# Substitutions in a minibinder against a Roadblock/LAMTOR2 domain-containing protein

The target is a Roadblock/LAMTOR2 domain-containing protein.

Target sequence: MLRRCVEPLLLRDIAAQSGVTGAALLDGEGFVLFSEPQHDDSVQHLAKAIALLDPSFSNGRVTLNAENGTVIVQELSGNRVLVVRCAVSSNLGQLRHMLDEATVRFNALIP

Starting minibinder: MTLREMLRKSYEERFAKVPEIKAILEETEDEFIITMTVPMGEGREQTFTHIIPRAEFEAAALKKQQ

Modelled complex:
């Protein structure tokens, strides 16, 4: 019997934030477990690049800046990674607060 | 080999495992800079830059040695 997963609901909350264009949860092998929007092609293409990064060298949070946006890679418990894609004009202070809250929520799901 | 040189080598080995992503590690006086050019499908590429302050890099590396 499969239980309903909470992770997609948390990702939807993140993706609804102003400036966020996508959110995804990856496992320790780099596979996309959930994404919002579902079937997000950008996250699929980024997954191998994200696997090259070690968030521990950046206090658990890597910021990837590009010309057309920013990708934030947040280390979570259980070798999981939260990936958030943002538009260029995103409010970085608001985004940091949201990521701190999201990290607490995702980490609370580990039994 | 210095701690810095060990970490640079470690990253270069990681980058070599995924050659479709053009990744380099550069170093300034105060920062390590990772630049990745990632294929995004249909011949498109996107270049990302990640900056790691040297102090954070070195502190994390010492922690990993323990």
């Amino acid at each position: 019997m499969l239980r309903r997963c909470v992770e997609p609901l948390l990702l939807r909350d993140i993706a609804a934030q102003s400036g966020v264009t996508g959110a995804a949860l990856l496992d320790g092998e780099g596979f996309v477990l959930f994404s919002e929007p579902q079937h997000d092609d950008s996250v699929q293409h980024l997954a191998k690049a994200i696997a090259l990064l070690d968030p521990s060298f950046s206090n658990g949070r890597v910021t990837l800046n590009a010309e057309n946006g920013t990708v934030i890679v947040q280390e979570l418990s259980g070798n999981r990674v939260l990936v958030v894609r943002c538009a260029v004009s995103s409010n970085l202070g608001q985004l940091r607060h949201m990521l701190d809250e999201a990290t607490v929520r995702f980490n609370a799901l580990i039994p | 080999m210095t701690l810095r040189e060990m970490l640079r080598k470690s990253y270069e080995e990681r980058f070599a495992k995924v050659p479709e992503i053009k990744a380099i590690l550069e170093e300034t006086e105060d920062e390590f800079i990772i630049t990745m050019t990632v294929p995004m499908g249909e011949g498109r590429e996107q270049t990302f830059t990640h900056i790691i302050p040297r102090a954070e890099f070195e502190a994390a590396a010492l922690k990993k040695q323990q």

All structures here were computed, and each change in binding is a model's judgment of the variant's interface rather than a measurement.

## The binder's second helix and third strand

Glu56Pro, in the binder's second helix, increased predicted affinity. The glutamate had only grazed target residues Phe57 to Asn59, and proline made no lasting contact. The benefit may have been indirect, since binder Ser10 now reached target Asp54 and Phe57, and binder Tyr11 met target Leu53. This variant became the parent, the design on which further substitutions were made.

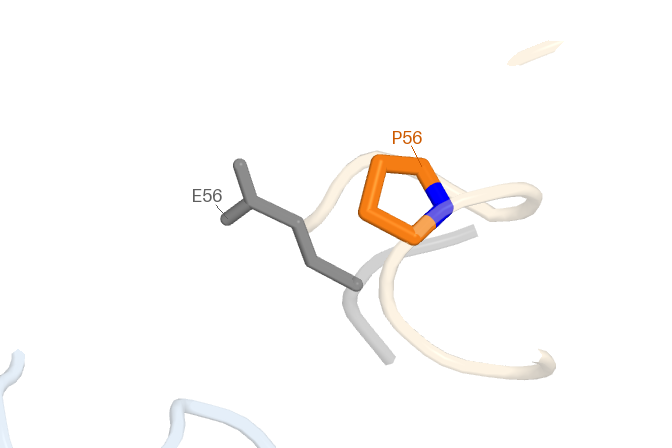
Glu56Pro, with the old binder overlaid on the new pose, in the close-up colours of gray for old side chains, orange for new and blue for target residues, none of which is near enough to draw here. Throughout, dashed lines are the polar contacts of just the one model drawn; a bond that most other predictions lack is treated as absent in the text.

Gln46Asp with Thr47Gln, in the third strand, decreased predicted affinity sharply, and the parent was kept. Aspartate preserved the hydrogen bond to target Asn68 but lost glutamine's contact with target Ala66, while binder position 47 stayed peripheral. These small local changes did not readily explain the drop.

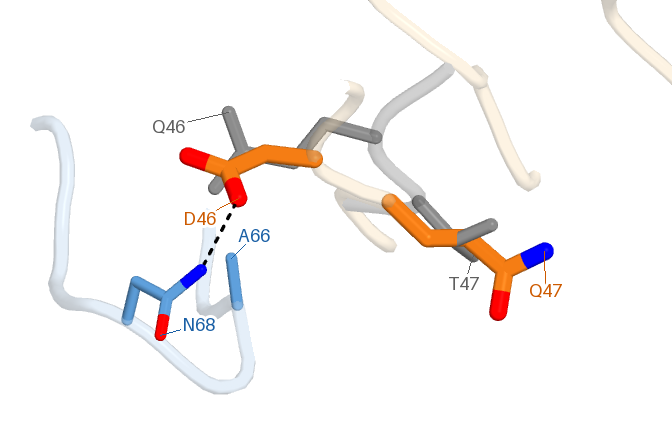
Gln46Asp and Thr47Gln beside target Ala66 and Asn68.

## Around the target's Leu52 to Thr63

Ser10Glu, in the first helix, caused a large decrease in predicted affinity and was discarded. Serine had hydrogen-bonded to target Asp54 and touched target Phe57. Glutamate did neither and set a negative charge beside Asp54, and binder Tyr11 lost its hold on target Leu53 and Asp54. Repulsion may have contributed in this particular setting.

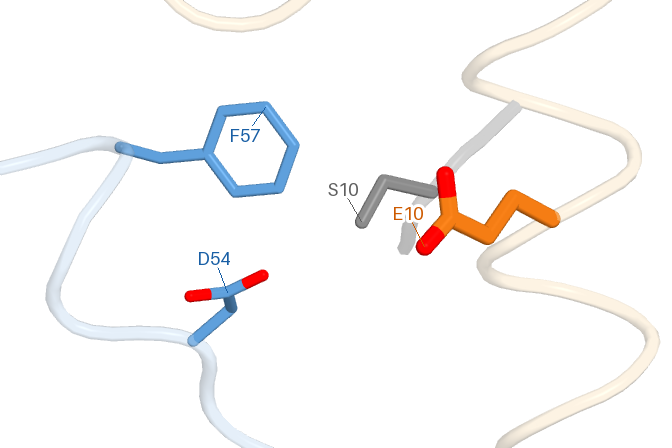
Ser10Glu near target Asp54 and Phe57.

With His50Gln in the third strand, predicted affinity fell steeply, so histidine stayed. Glutamine still hydrogen-bonded to target Ser58 and lay against target Val62, but missed the bond to the backbone of target Thr63. The rigid ring probably held its polar atoms in a geometry that a flexible amide could not match.

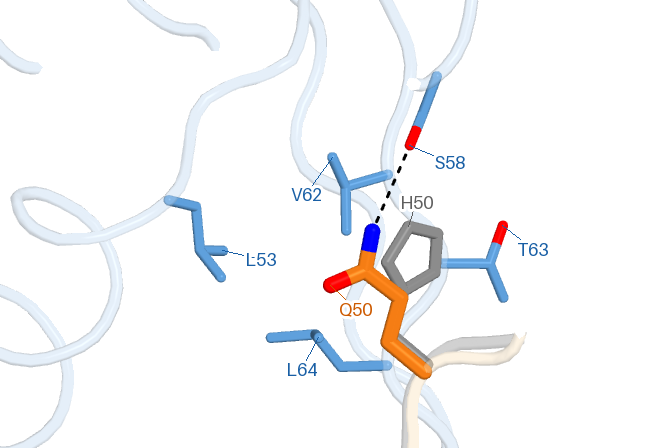
His50Gln among target Leu53, Ser58, Val62, Thr63 and Leu64.

Tyr11Thr and Phe15Tyr, both in the first helix, lowered predicted affinity greatly and were dropped. Tyr11 had covered target Leu53 and Asp54 and bonded to the latter's backbone, whereas the short threonine had no regular partner. The new Tyr15 settled against target Leu52, which apparently did not compensate, though the substitutions were not tested separately.

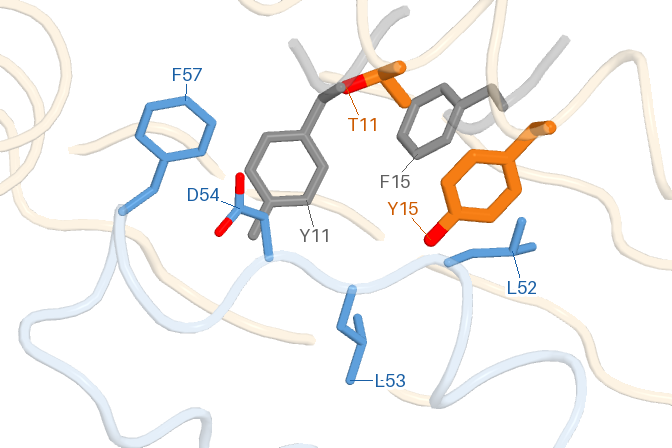
Tyr11Thr and Phe15Tyr facing target Leu52, Leu53, Asp54 and Phe57.

Leu7Phe, Ser10Glu, Val18Gly and Glu26Gly together raised predicted affinity, giving a new parent. In the first helix, Phe7 gave up leucine's contact with target Phe57, while Glu10 rested on that ring without serine's bond to target Asp54. In the following loop, Gly18 largely let go of target Leu52, and position 26 in the first strand remained outside the interface.

Binder Tyr11 now reached target Phe57, and binder Phe15 met target Leu52. No single substitution could be credited, but the cost of Ser10Glu evidently depended on its surroundings.

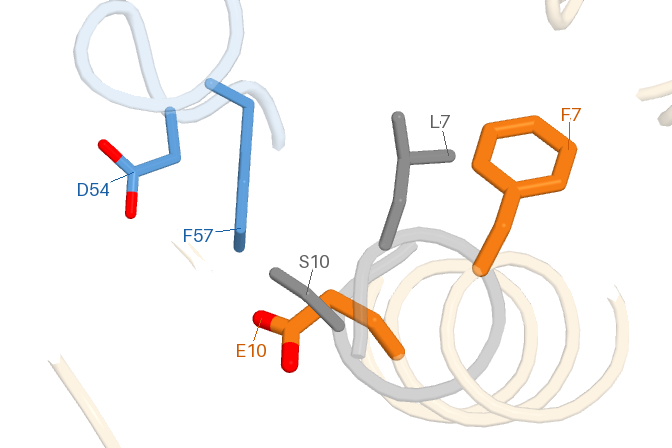
Ser10Glu and Leu7Phe near target Asp54 and Phe57.

Arg14His in the first helix and Ala60Leu in the second reduced predicted affinity substantially, and neither was kept. Arginine had formed a salt bridge with target Asp54 and a hydrogen bond to the backbone of target Leu52. The shorter, mostly neutral histidine merely brushed Leu52. Since Leu60 preserved alanine's contact with target Phe57, losing arginine seemed the likelier cause.

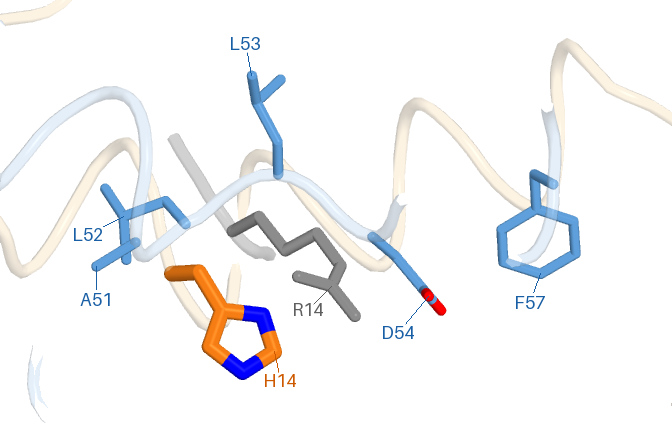
Arg14His beside target Ala51, Leu52, Leu53, Asp54 and Phe57.

Predicted affinity also dropped far below the parent's with Tyr11Phe, Lys17Val, Ala60Gln and Lys64Leu, which were set aside. Each position lost its target partners: Leu53 and Phe57 for Tyr11, Lys48 for the backbone of Lys17, and Phe57 for Ala60. Leucine could not reproduce Lys64's salt bridge to target Asp54 or hydrogen bond to target Ser56, and it also left target Phe57. The blame could not be apportioned.

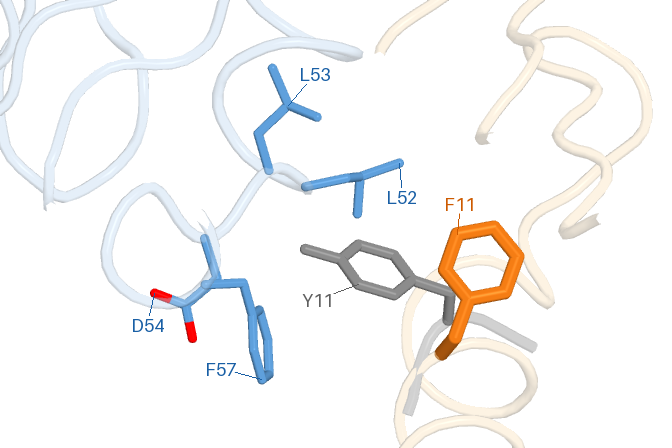
Tyr11Phe near target Leu52, Leu53, Asp54 and Phe57.

## The binder's helices and neighbouring strands

Phe15Ser with Met40Ile brought a severe decrease in predicted affinity and was rejected. The model could not place this binder reliably, so its contacts were unknown. In the parent, Phe15 had covered target Leu52, and Met40 in the second strand had stretched across target Ser42, His45 and Leu46. A small polar serine and a branched isoleucine may have suited those surfaces poorly.

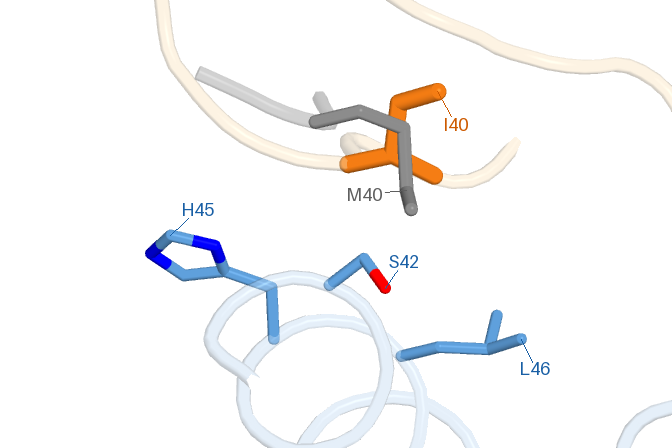
Met40Ile with target Ser42, His45 and Leu46.

Arg54Lys with Pro56Asp, in the second helix, increased predicted affinity and became the parent. Neither arginine nor lysine at binder position 54 engaged the target. Proline had by now come to lean on target Asn59, and aspartate hydrogen-bonded to it instead, while binder Ile52 regained contact with target Phe57. Either change in contact may have helped, even as binder Glu10 came close to the like-charged target Asp54.

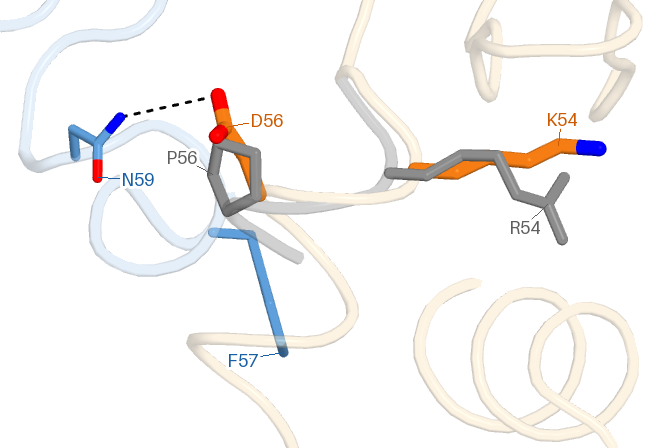
Pro56Asp and Arg54Lys, with target Phe57 and Asn59.

Phe15Ile alone cut predicted affinity sharply, so phenylalanine was retained. Isoleucine scarcely reached target Leu52, and binder Tyr11 and Ile21 lost contact with target Leu53 and Ala49, respectively. Being hydrophobic was apparently not enough here, and the ring's reach may also have supported its neighbours.

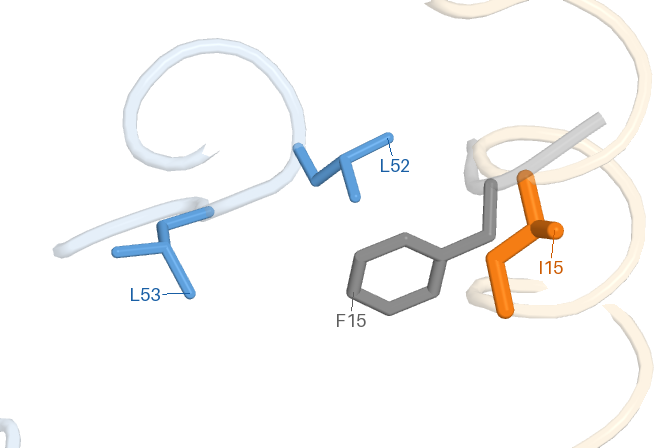
Phe15Ile opposite target Leu52 and Leu53.

Ala60Val left predicted affinity essentially unchanged and was not adopted. Valine kept the contact with target Phe57 and added target Ser56. However, hydrogen bonds from binder His50, Asp56 and Lys64 to target Ser58, Asn59 and Ser56, respectively, disappeared. Either the extra packing offset them or they contributed little.

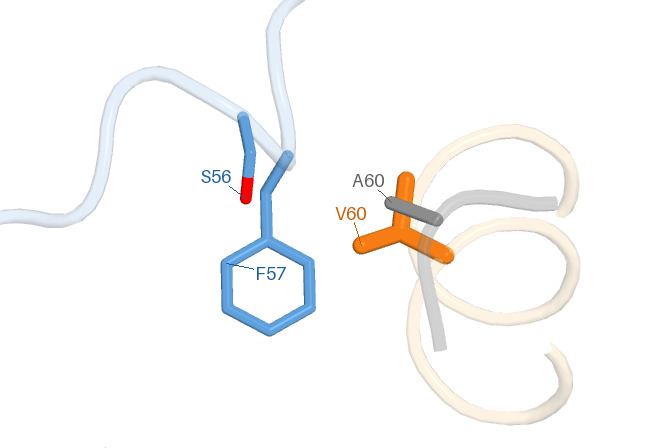
Ala60Val beside target Ser56 and Phe57.

Predicted affinity held steady with Gln46Thr too, and the parent stood. Glutamine had lain against target Ala66 and hydrogen-bonded to target Asn68, while the shorter threonine only skimmed both. Those contacts therefore seemed dispensable, making the loss of Ala66 a weak explanation for the earlier Gln46Asp and Thr47Gln result.

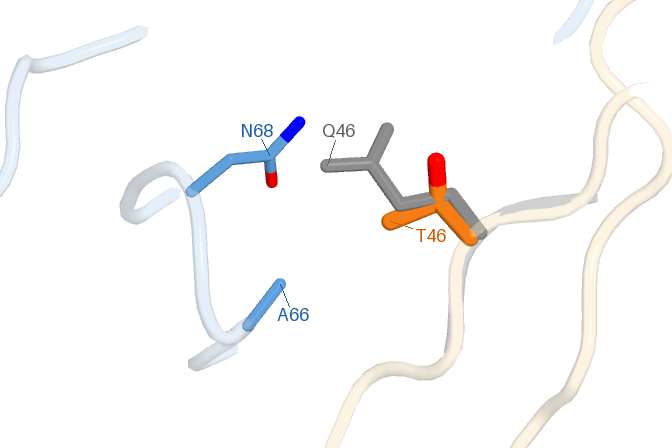
Gln46Thr near target Ala66 and Asn68.

Gly18Asn, Glu20Gly, Phe57Leu and Lys64Gln produced a large decrease in predicted affinity and were not carried forward. In the loop, Asn18 gained a hydrogen bond to target Lys48 and contact with target Leu52, but Gly20 forfeited the salt bridge to Lys48. In the second helix, Leu57 still met target Phe57, whereas Gln64 lost lysine's links to target Asp54, Ser56 and Phe57. Removing complementary charges plausibly outweighed the gains.

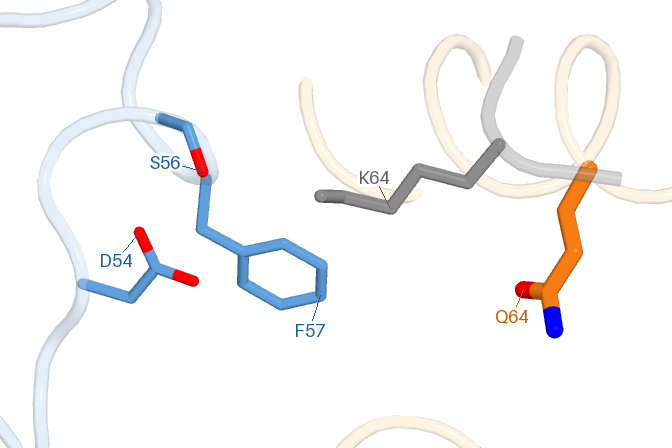
Lys64Gln with target Asp54, Ser56 and Phe57.

Combining Glu20Lys, Met40Ile, Ile52Leu and Ala60Lys also decreased predicted affinity heavily, leaving the parent in place. The charge reversal at binder position 20 broke the salt bridge to target Lys48. Ile40 only grazed target His45, losing methionine's broad contact and the backbone hydrogen bond. Binder Leu52 and Lys60 both still touched target Phe57, so suspicion fell mainly on positions 20 and 40.

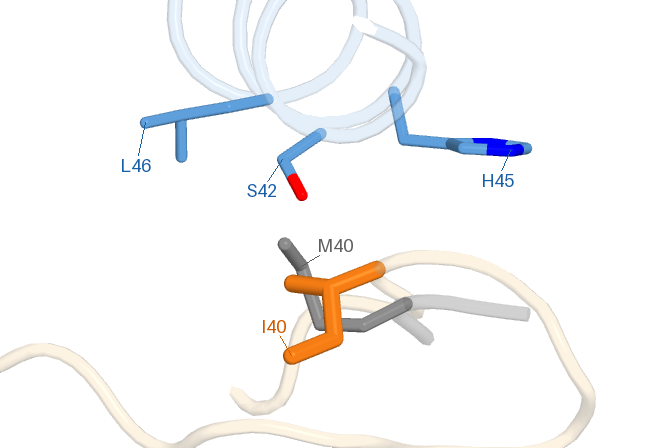
Met40Ile alongside target Ser42, His45 and Leu46.

## Along the target's Leu64 to Val71

Phe48Thr, in the binder's third strand, sent predicted affinity far down and was discarded. The ring had nestled among target Leu46, Leu64, Ala66 and Val71. Threonine made only glancing contact with target Leu64 to Ala66, and the binder shifted on the target. This suggested that the phenylalanine acted as a hydrophobic anchor.

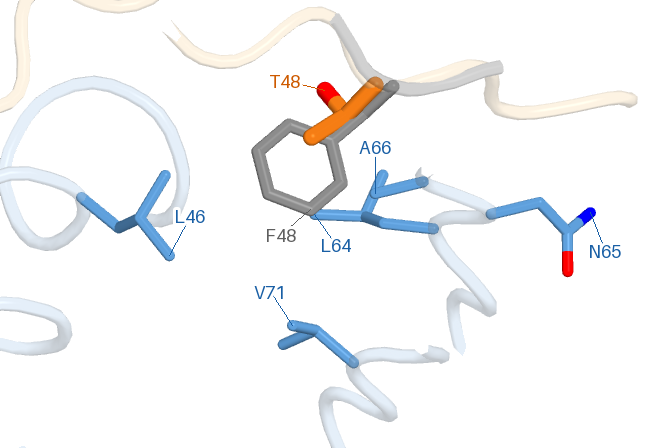
Phe48Thr among target Leu46, Leu64, Asn65, Ala66 and Val71.

Glu10Asp with Phe48Asn likewise decreased predicted affinity greatly and was rejected. No dependable binding arrangement emerged. A small polar asparagine would be a poor filler for the hydrophobic site, in line with Phe48Thr, although shortening Glu10, which had touched target Phe57, may have contributed.

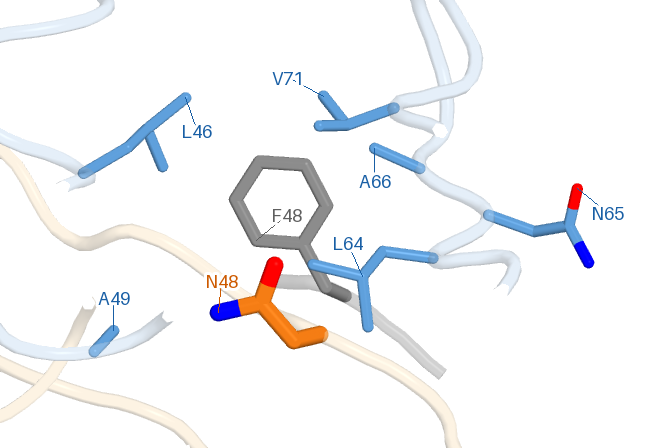
Phe48Asn, overlaid on the parent's pose, with target Leu46, Ala49, Leu64, Asn65, Ala66 and Val71.

Val38Ile, Met40Leu, Gln46Ile and His50Gln, across the second and third strands, led to a steep fall in predicted affinity and were not kept. Ile38 still met target Ala49, and Ile46 retained target Ala66 without the bond to target Asn68. Leu40 held target His45 but lost target Ser42 and Leu46. Gln50 lost target Leu64 and again missed the Thr63 backbone. Given its earlier cost alone, His50Gln was a likely contributor.

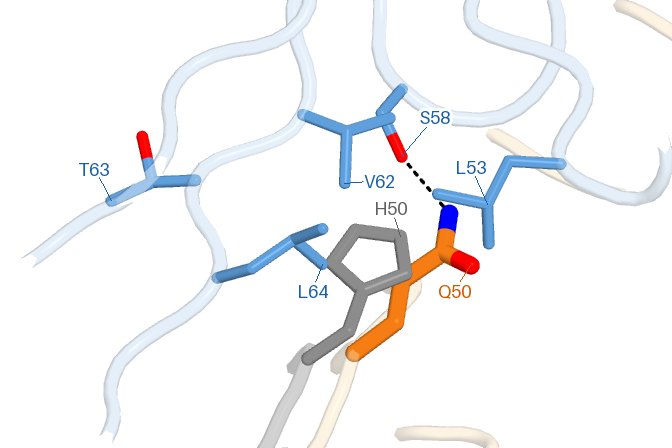
His50Gln with target Leu53, Ser58, Val62, Thr63 and Leu64.

## The interface as a whole

The best design carried Leu7Phe, Ser10Glu, Val18Gly, Glu26Gly, Arg54Lys and Glu56Asp, the last by way of proline. Its predicted affinity was far above the starting design's, and its interface was modelled with confidence.

Final minibinder: MTLREMFRKEYEERFAKGPEIKAILGETEDEFIITMTVPMGEGREQTFTHIIPKADFEAAALKKQQ

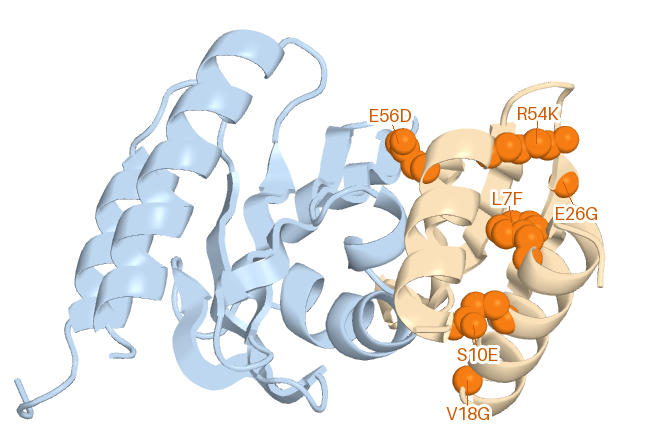
The final complex, with the target pale blue, the binder pale orange and side chains that differ from the start as orange spheres.

The predictions favored a binder whose third strand paired with the target through the backbones of binder Thr49 and target Asn65. Single substitutions most clearly supported three binder rings: Phe48 in the hydrophobic site around target Leu64, His50 bonded to the backbone of target Thr63, and Phe15 over target Leu52.

Evidence from combined substitutions was less direct. It favored binder Tyr11 against target Leu53 and Phe57, and a long, flexible Met40 along target Ser42 to Leu46. It also favored positive side chains at binder positions 14 and 64 facing target Asp54, and a negative one at 20 facing target Lys48.

Binder position 46 tolerated threonine and position 60 valine, while glutamate at 10 depended on context. The changes to avoid, by these predictions, were replacing the anchoring rings with smaller or more flexible side chains and removing or reversing the paired charges.